# A nanobody against a Methylobacterium DUF6894 domain-containing protein

Target sequence: MRLMARYFFDVHDSQVTTLDEYGAECADRAAVADEALRVLCEIAGDWPQRHLHHGLRVTVRDGSGHIVHAASIQLSAQWLDEDRPATTPSTRTSGIAA

Starting nanobody, numbered sequentially along the chain: QVQLVESGGGLVQAGGSLRLSCAASERTDSIKGMGWFRQAPGKEREFVAAIILRFGITDYADSVKGRFTISRDNNKNTISLQMNSLKPEDTAVYYCAAKGTYSKNTRESAYAHWGQGTQVTVSS

Here is the predicted structure of the unmutated complex.
Amino acid sequence: MRLMARYFFDVHDSQVTTLDEYGAECADRAAVADEALRVLCEIAGDWPQRHLHHGLRVTVRDGSGHIVHAASIQLSAQWLDEDRPATTPSTRTSGIAA
Amino acid sequence: QVQLVESGGGLVQAGGSLRLSCAASERTDSIKGMGWFRQAPGKEREFVAAIILRFGITDYADSVKGRFTISRDNNKNTISLQMNSLKPEDTAVYYCAAKGTYSKNTRESAYAHWGQGTQVTVSS
């Protein structure tokens, strides 16, 4: 049986940081990453409009206080049928030239 | 098996205060949020207050904002509801509830575990 360790999932909402004083026990790095994403998705889902233009981020601290993981979510939404003049083609491929 | 036990209900005069407590029967990491609902005679049960245990993030019904404060004791899976400036319309059975998600969703359907309720009566 793997030994559980306790991690703390601090939430950063553009102007407010909420420290996790409770933590969660996680067996490995995959469990830590999964929990961080779960926190983000469930919080963002409560009020999507608040996070539409302001990212939501989690940083994860271990028992020694070191930040060991981070995750973020950013929502975007746009009406595609608004009456706008055709934009000058500046189509960029999704591929990266780098 | 999660069981929730409320305490602290009673009779109080308008303008008075009461403190409710709710304890989970066993510690479990599956409980992510807890809250309070209330039901007055002849009315539907309504949301009062909730807290996400890990983050201390709270939410309140508009009718109780500024008067009620939900708090947590992370060491015991226990929450409290401090009720100040009580009014006769606060008279109800108060139920503790718990859920397994971090969502701030305040609908009854989000809560999987419920206590038996404790009566709060506010006399004028």

Every effect reported here rests on a prediction of the interface, so structures and outcomes alike were computed, not measured.

## CDR3 and the target helix

When K104W and N105S were introduced into the starting design, predicted binding declined sharply. The backbone of binder Lys104 had hydrogen-bonded to target Asp46, which binder Asn105 only grazed. The variant could not be placed reliably, leaving the cause unclear.

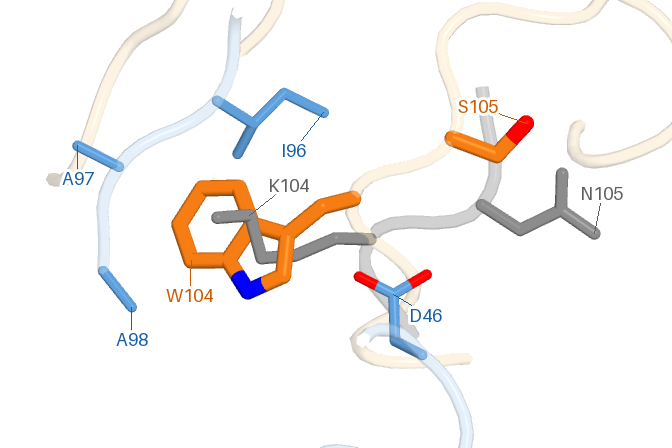
K104W and N105S near target Asp46, with old side chains gray, new ones orange and target residues blue. The close-ups each come from a single predicted structure, whose polar contacts are dashed; only those that persist from model to model count as bonds in the text.

Predicted binding with Y102L and K104R was worse than that of the starting design. Binder Tyr102 had hydrogen-bonded to target Glu35 and rested against Val39 and Glu42. Leucine lacks its hydroxyl, but without a dependable model neither replacement could be blamed.

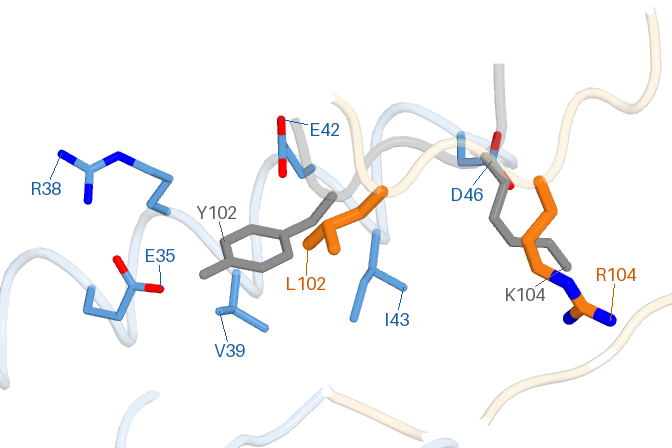
Y102L and K104R beside target Glu35, Val39, Glu42 and Asp46.

The Y102D and S103W variant seemed, by prediction, to bind less strongly than the starting design. Its placement was uncertain. Aspartate may have been repelled by target Glu42, and tryptophan removed the small hydroxyl side chain of binder Ser103, which had hydrogen-bonded to target Asp46.

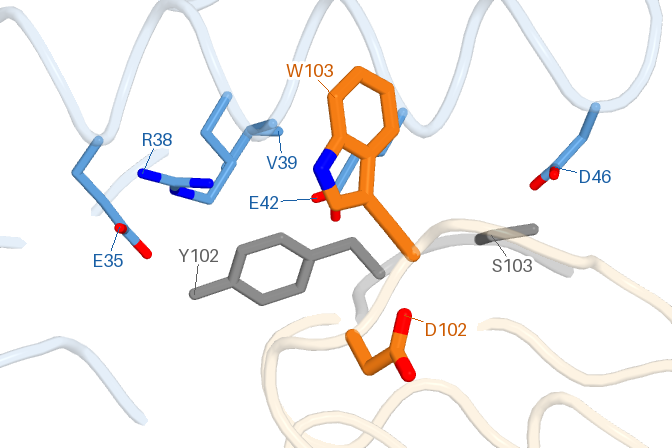
Y102D and S103W, laid onto the earlier pose, near target Glu42 and Asp46.

## The CDR loops across the target's strands, loop and helix

After F55Y and Y102L, the binder showed a gain in predicted affinity. In CDR2, Phe55 had lain against target Phe9, Val11, Asp20 and Val39. Tyr55 packed against Val11, Thr18 and Asp20 and hydrogen-bonded to the Phe9 backbone, plausibly anchoring the ring. Binder Leu102 lost the bond to target Glu35 but kept the Val39 and Glu42 contacts, while binder Asp29 gained a salt bridge to target Arg6. Both replacements were carried forward.

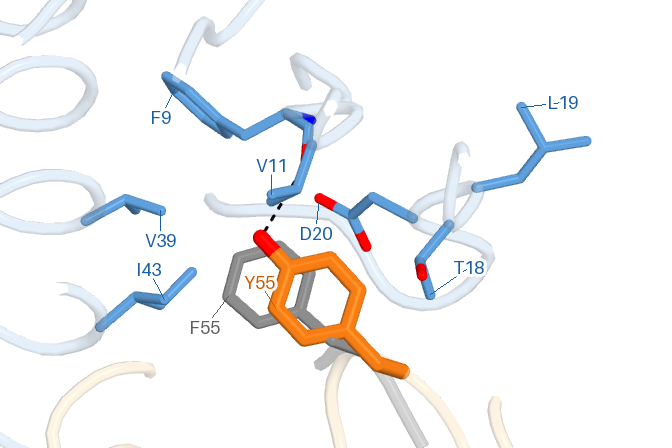
F55Y among target Phe9, Val11, Thr18 and Asp20.

Engineered into the best design so far, R27Y and T101I loosened predicted binding. In CDR1, Arg27 had leaned on target Tyr22, despite the like charge of target Arg6 nearby, whereas Tyr27 found no stable partner. Binder residue 101 only brushed target Glu42 either way. Binder Asp29 and Asn77 also lost contacts, suggesting that this edge had loosened.

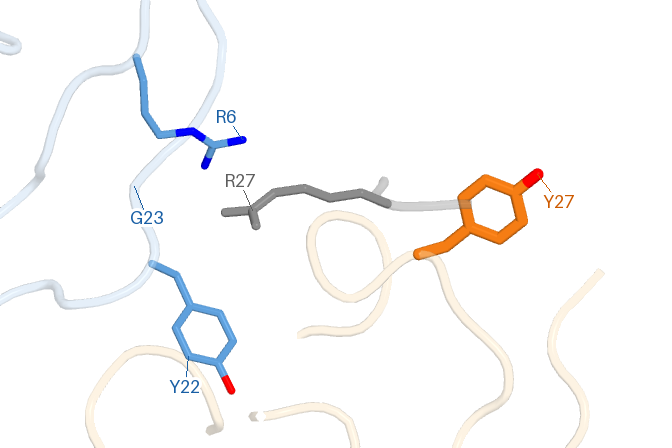
R27Y near target Arg6 and Tyr22.

When G100K and N105S were introduced, predicted binding held steady. Binder residue 100 made no lasting contact as glycine or lysine, and residue 105 still only grazed target Asp46, consistent with peripheral roles. Neither replacement was kept.

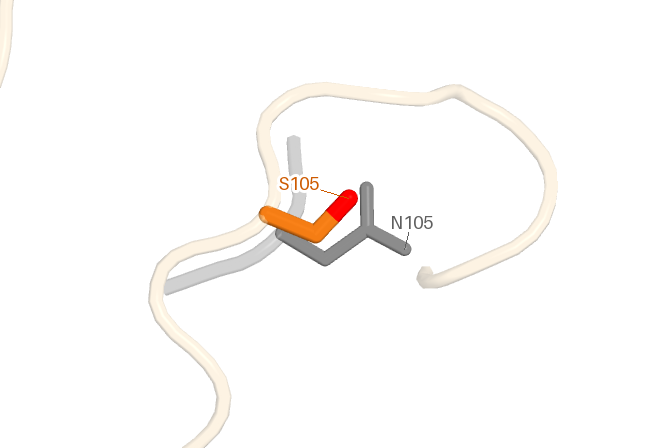
N105S, with no target residue close enough to be drawn.

Predicted binding with R27Y, K32D and L53P was far worse than that of the best design so far. Binder Lys32 had formed a salt bridge with target Glu42 while sitting close to Arg38, and binder Arg27 and Leu53 had both touched target Tyr22. No trustworthy arrangement emerged to separate the three effects.

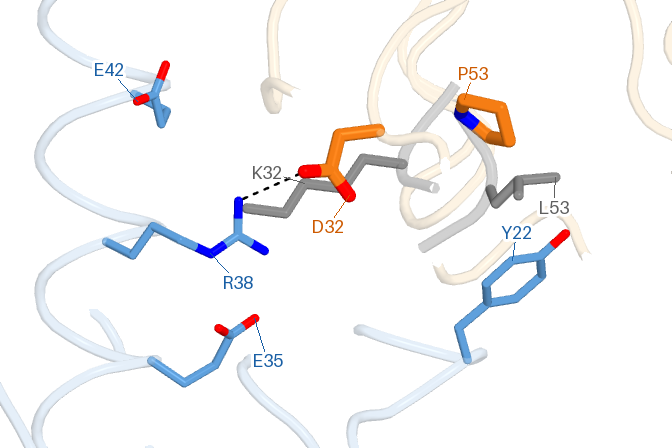
K32D and L53P near target Tyr22, Arg38 and Glu42.

The L53P, G100K and K104L variant seemed, by prediction, to bind more strongly than the best design so far. The binder shifted, and its Leu104 packed against target Ile43, a suitably hydrophobic partner, where Lys104 had offered a backbone bond to Asp46. Binder Pro53 kept the contact with target Tyr22, and Lys100 found none. Binder Asp29 lost its contacts, while Arg72 reached target Tyr22 and Asn105 reached target Trp47. All three replacements were carried forward, with the credit unresolved.

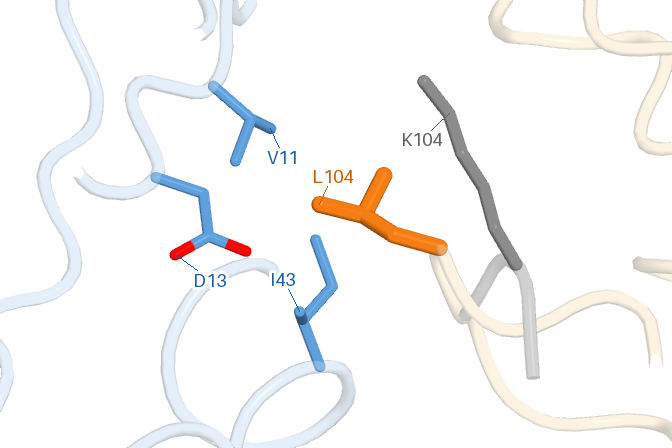
K104L near target Val11, Asp13 and Ile43, with the old binder laid onto the new pose.

## The CDR2 tip and its CDR3 neighbors

After Y55L and N105F, the binder showed a large loss in predicted affinity and had no dependable placement. Leucine could not reproduce the hydrogen bond from binder Tyr55 to the target Phe9 backbone. Phenylalanine may also have fitted poorly where binder Asn105 had met target Trp47.

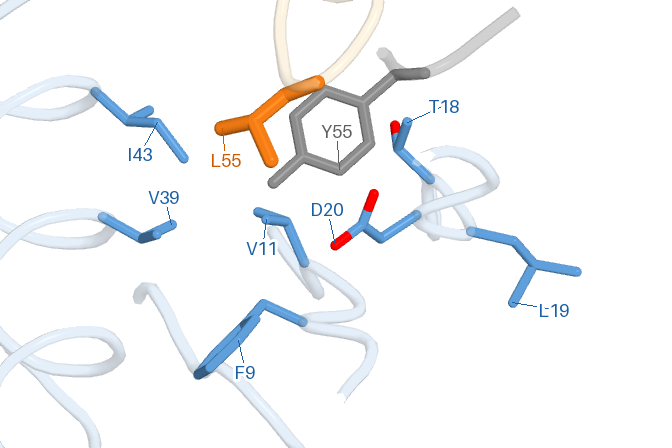
Y55L among target Phe9, Val11, Thr18 and Asp20.

Engineered into the best design so far, R54N, Y55R and G56S greatly loosened predicted binding. Binder Arg54 had formed salt bridges with target Asp20 and Glu35, which neutral asparagine cannot make. The Tyr55 ring went too, while binder Gly56 had only skimmed target Glu21. With the complex poorly defined, any explanation remained tentative.

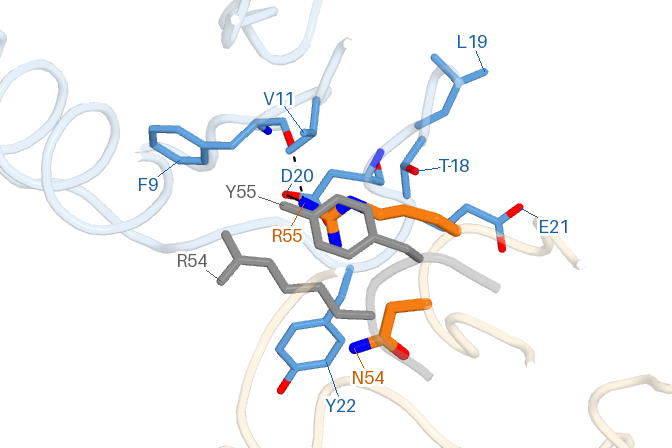
R54N and Y55R near target Phe9, Asp20 and Tyr22.

When P53L, Y55L and R107T were introduced, predicted binding declined sharply, with no reliable model. Binder residue 53 had touched target Tyr22 as both leucine and proline, and binder Arg107 had no steady partner. Suspicion therefore fell on losing Tyr55 again.

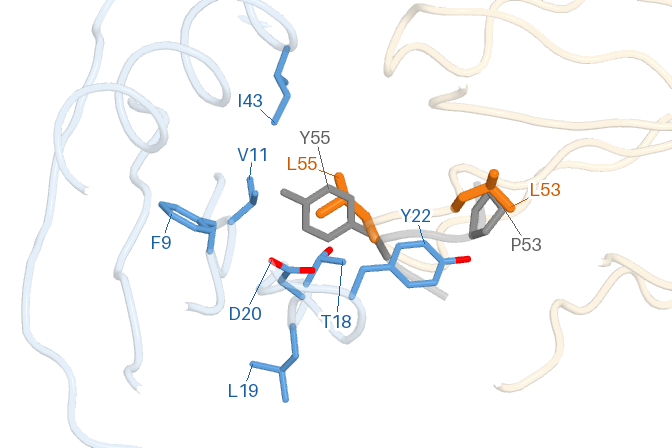
P53L and Y55L near target Phe9, Val11 and Tyr22.

Predicted binding with I52L and L102Y was far worse than that of the best design so far, and the placement was uncertain. Binder Ile52 had no stable target contact, and tyrosine at 102 had fitted against target Val39 in the starting design. The contacts did not explain this result.

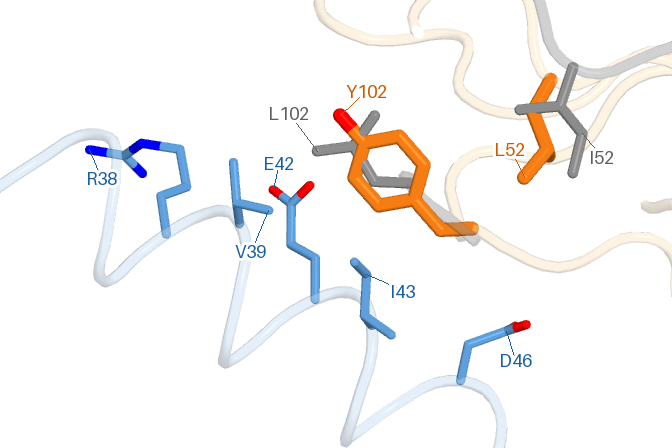
I52L and L102Y near target Val39 and Glu42.

The P53V, G56N and S103I variant seemed, by prediction, to bind far less strongly, and it could not be positioned with confidence. Isoleucine removed the hydroxyl that binder Ser103 had offered target Asp46. Replacing both a proline and a glycine may also have reshaped CDR2 beside target Glu21 and Tyr22.

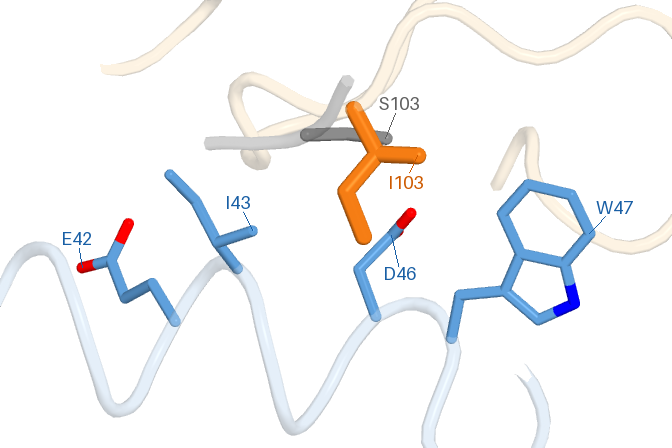
S103I, laid onto the earlier pose, near target Asp46 and Trp47.

After Y55H, L102I and N105M, the binder showed a large loss in predicted affinity. It shifted so that its His55 met target Val39 and Ile43, abandoning the tyrosine's site at Phe9, Val11 and Thr18. Binder Ile102 moved to target Glu42 and Gly45, and Met105 lay against Asp46 and Trp47. These contacts apparently did not compensate for those lost, including the bond from binder Ser103 to Asp46.

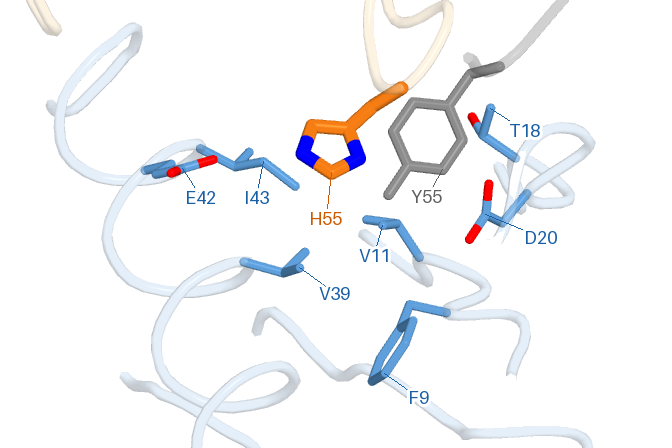
Y55H near target Phe9, Val11, Val39 and Ile43.

## Charged and polar contacts around the helix and loop

Engineered into the best design so far, K32D and I57L tightened predicted binding. Binder Lys32 had faced the like charge of target Arg38, and Asp32 turned this into a salt bridge, although target Glu42 lay close. Binder Leu57 touched target Thr18 less than isoleucine had, so the charge reversal seemed the likelier contributor. Binder Lys76 and Thr101 gained packing on target Tyr22 and Glu42 respectively, while binder Leu104 traded target Ile43 for a backbone bond to Asp46. Both replacements were carried forward.

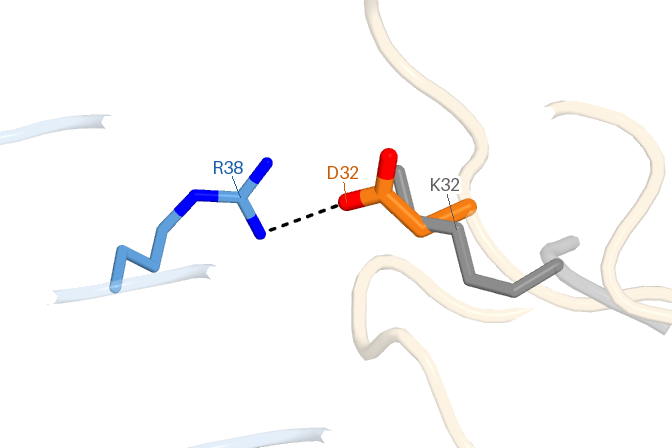
K32D beside target Arg38.

When Y55M and S103T were introduced, predicted binding declined sharply. Binder Met55 still packed against target Val11, Thr18 and Asp20, but lost Leu19, Val39 and the bond to the Phe9 backbone. Binder Thr103 touched target Asp46 without serine's hydrogen bond. Packing alone appeared insufficient at one or both sites.

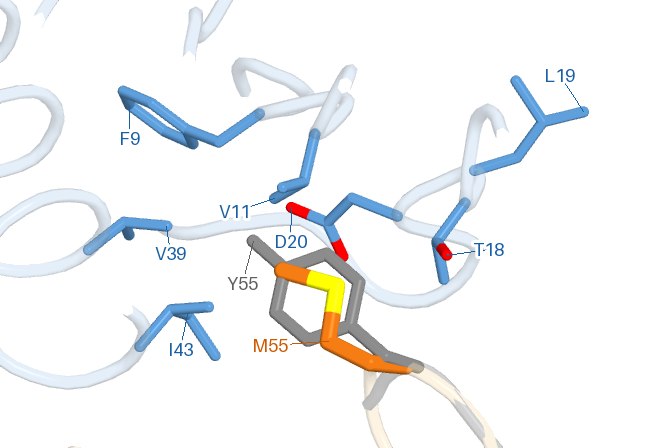
Y55M among target Phe9, Val11, Thr18 and Asp20.

Predicted binding with P53W and R54K was far worse than that of the best design so far. Binder Trp53 still met target Tyr22. Binder Lys54 kept the salt bridge to target Asp20 and bonded to the Gly23 backbone, but lost Glu35 and Tyr22. Arginine's broad charged group may be better at spanning both acids.

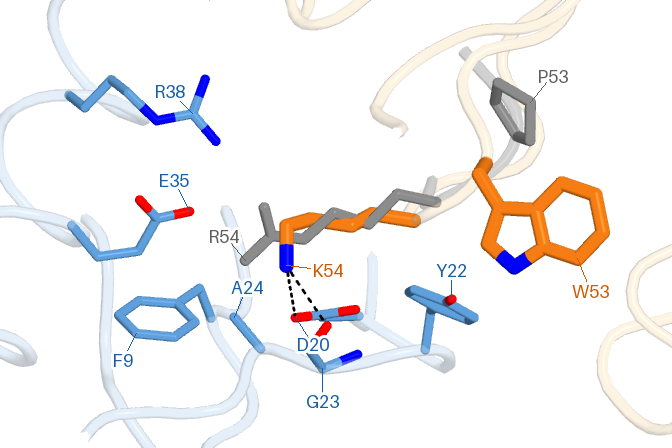
P53W and R54K near target Asp20, Tyr22 and Glu35.

The L57F and L102D variant seemed, by prediction, to bind far less strongly. Binder Phe57 gained packing on target Val11, Thr18 and Ile43. Binder Asp102 formed a salt bridge with target Arg38, but gave up Val39 and sat near the like charge of Glu42. Binder Arg54 also lost its backbone bond to target Glu21, so the new contacts may have cost better ones.

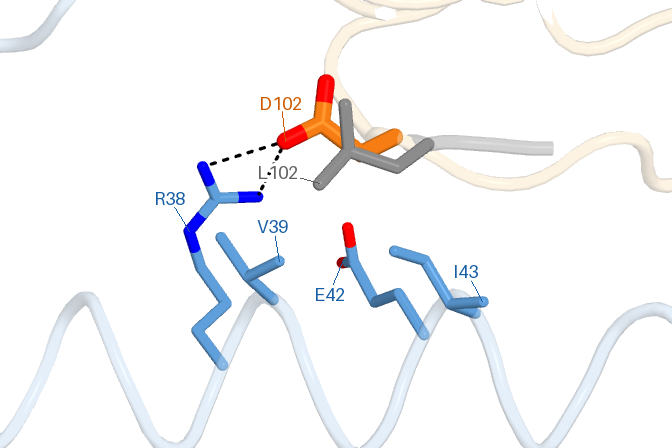
L102D near target Arg38, Val39 and Glu42.

After R54T, T101D and L104Y, the binder showed a large loss in predicted affinity, with no credible placement. Threonine could not replace the salt bridges of binder Arg54, and Asp101 put an acid where threonine had touched target Glu42. Binder Leu104 had bonded to target Asp46 through its backbone, leaving the tyrosine's effect unclear.

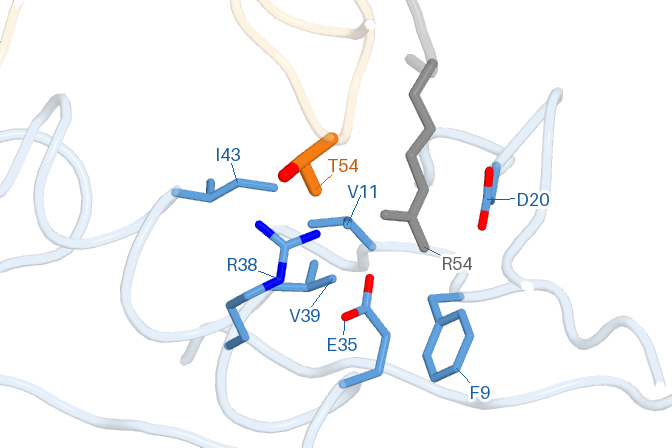
R54T, laid onto the earlier pose, near target Asp20 and Glu35.

## What the target wants

The best design overall carried K32D, L53P, F55Y, I57L, G100K, Y102L and K104L. Its predicted binding was far better than that of the start, and its interface was modelled with moderate confidence.

Final sequence: QVQLVESGGGLVQAGGSLRLSCAASERTDSIDGMGWFRQAPGKEREFVAAIIPRYGLTDYADSVKGRFTISRDNNKNTISLQMNSLKPEDTAVYYCAAKKTLSLNTRESAYAHWGQGTQVTVSS

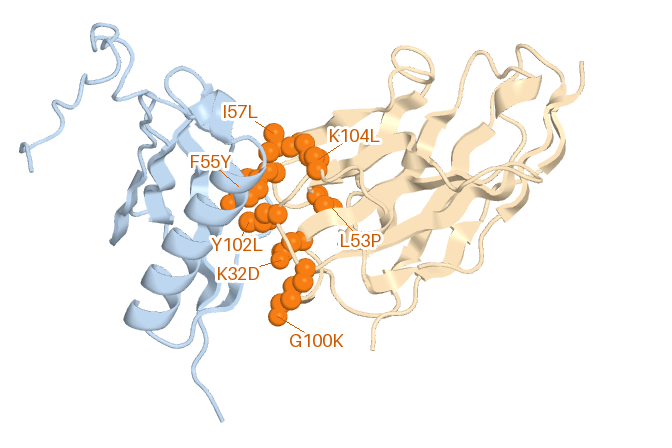
The final complex, with the target pale blue, the binder pale orange and side chains that differ from the start as orange spheres.

No replacement was tested alone, so these preferences are inferences. In CDR2, the predictions favored arginine at 54, bridging target Asp20 and Glu35, and tyrosine at 55, packing against target Val11, Thr18, Leu19, Asp20 and Val39 while bonding to the Phe9 backbone. Binder Pro53 and framework Lys76 flanked this pair on target Tyr22.

Along the target helix, they favored aspartate at binder position 32 for Arg38, a neutral residue at 101 beside Glu42, leucine at 102 on Val39, and serine at 103 for Asp46. The backbones of binder Leu102 and Leu104 added bonds to Glu42 and Asp46.

The predictions argued against replacing binder Arg54, Tyr55 or Ser103, even with similar residues, and against acids at 101 or 102 next to target Glu42. New contacts elsewhere did not make up for disturbing this core.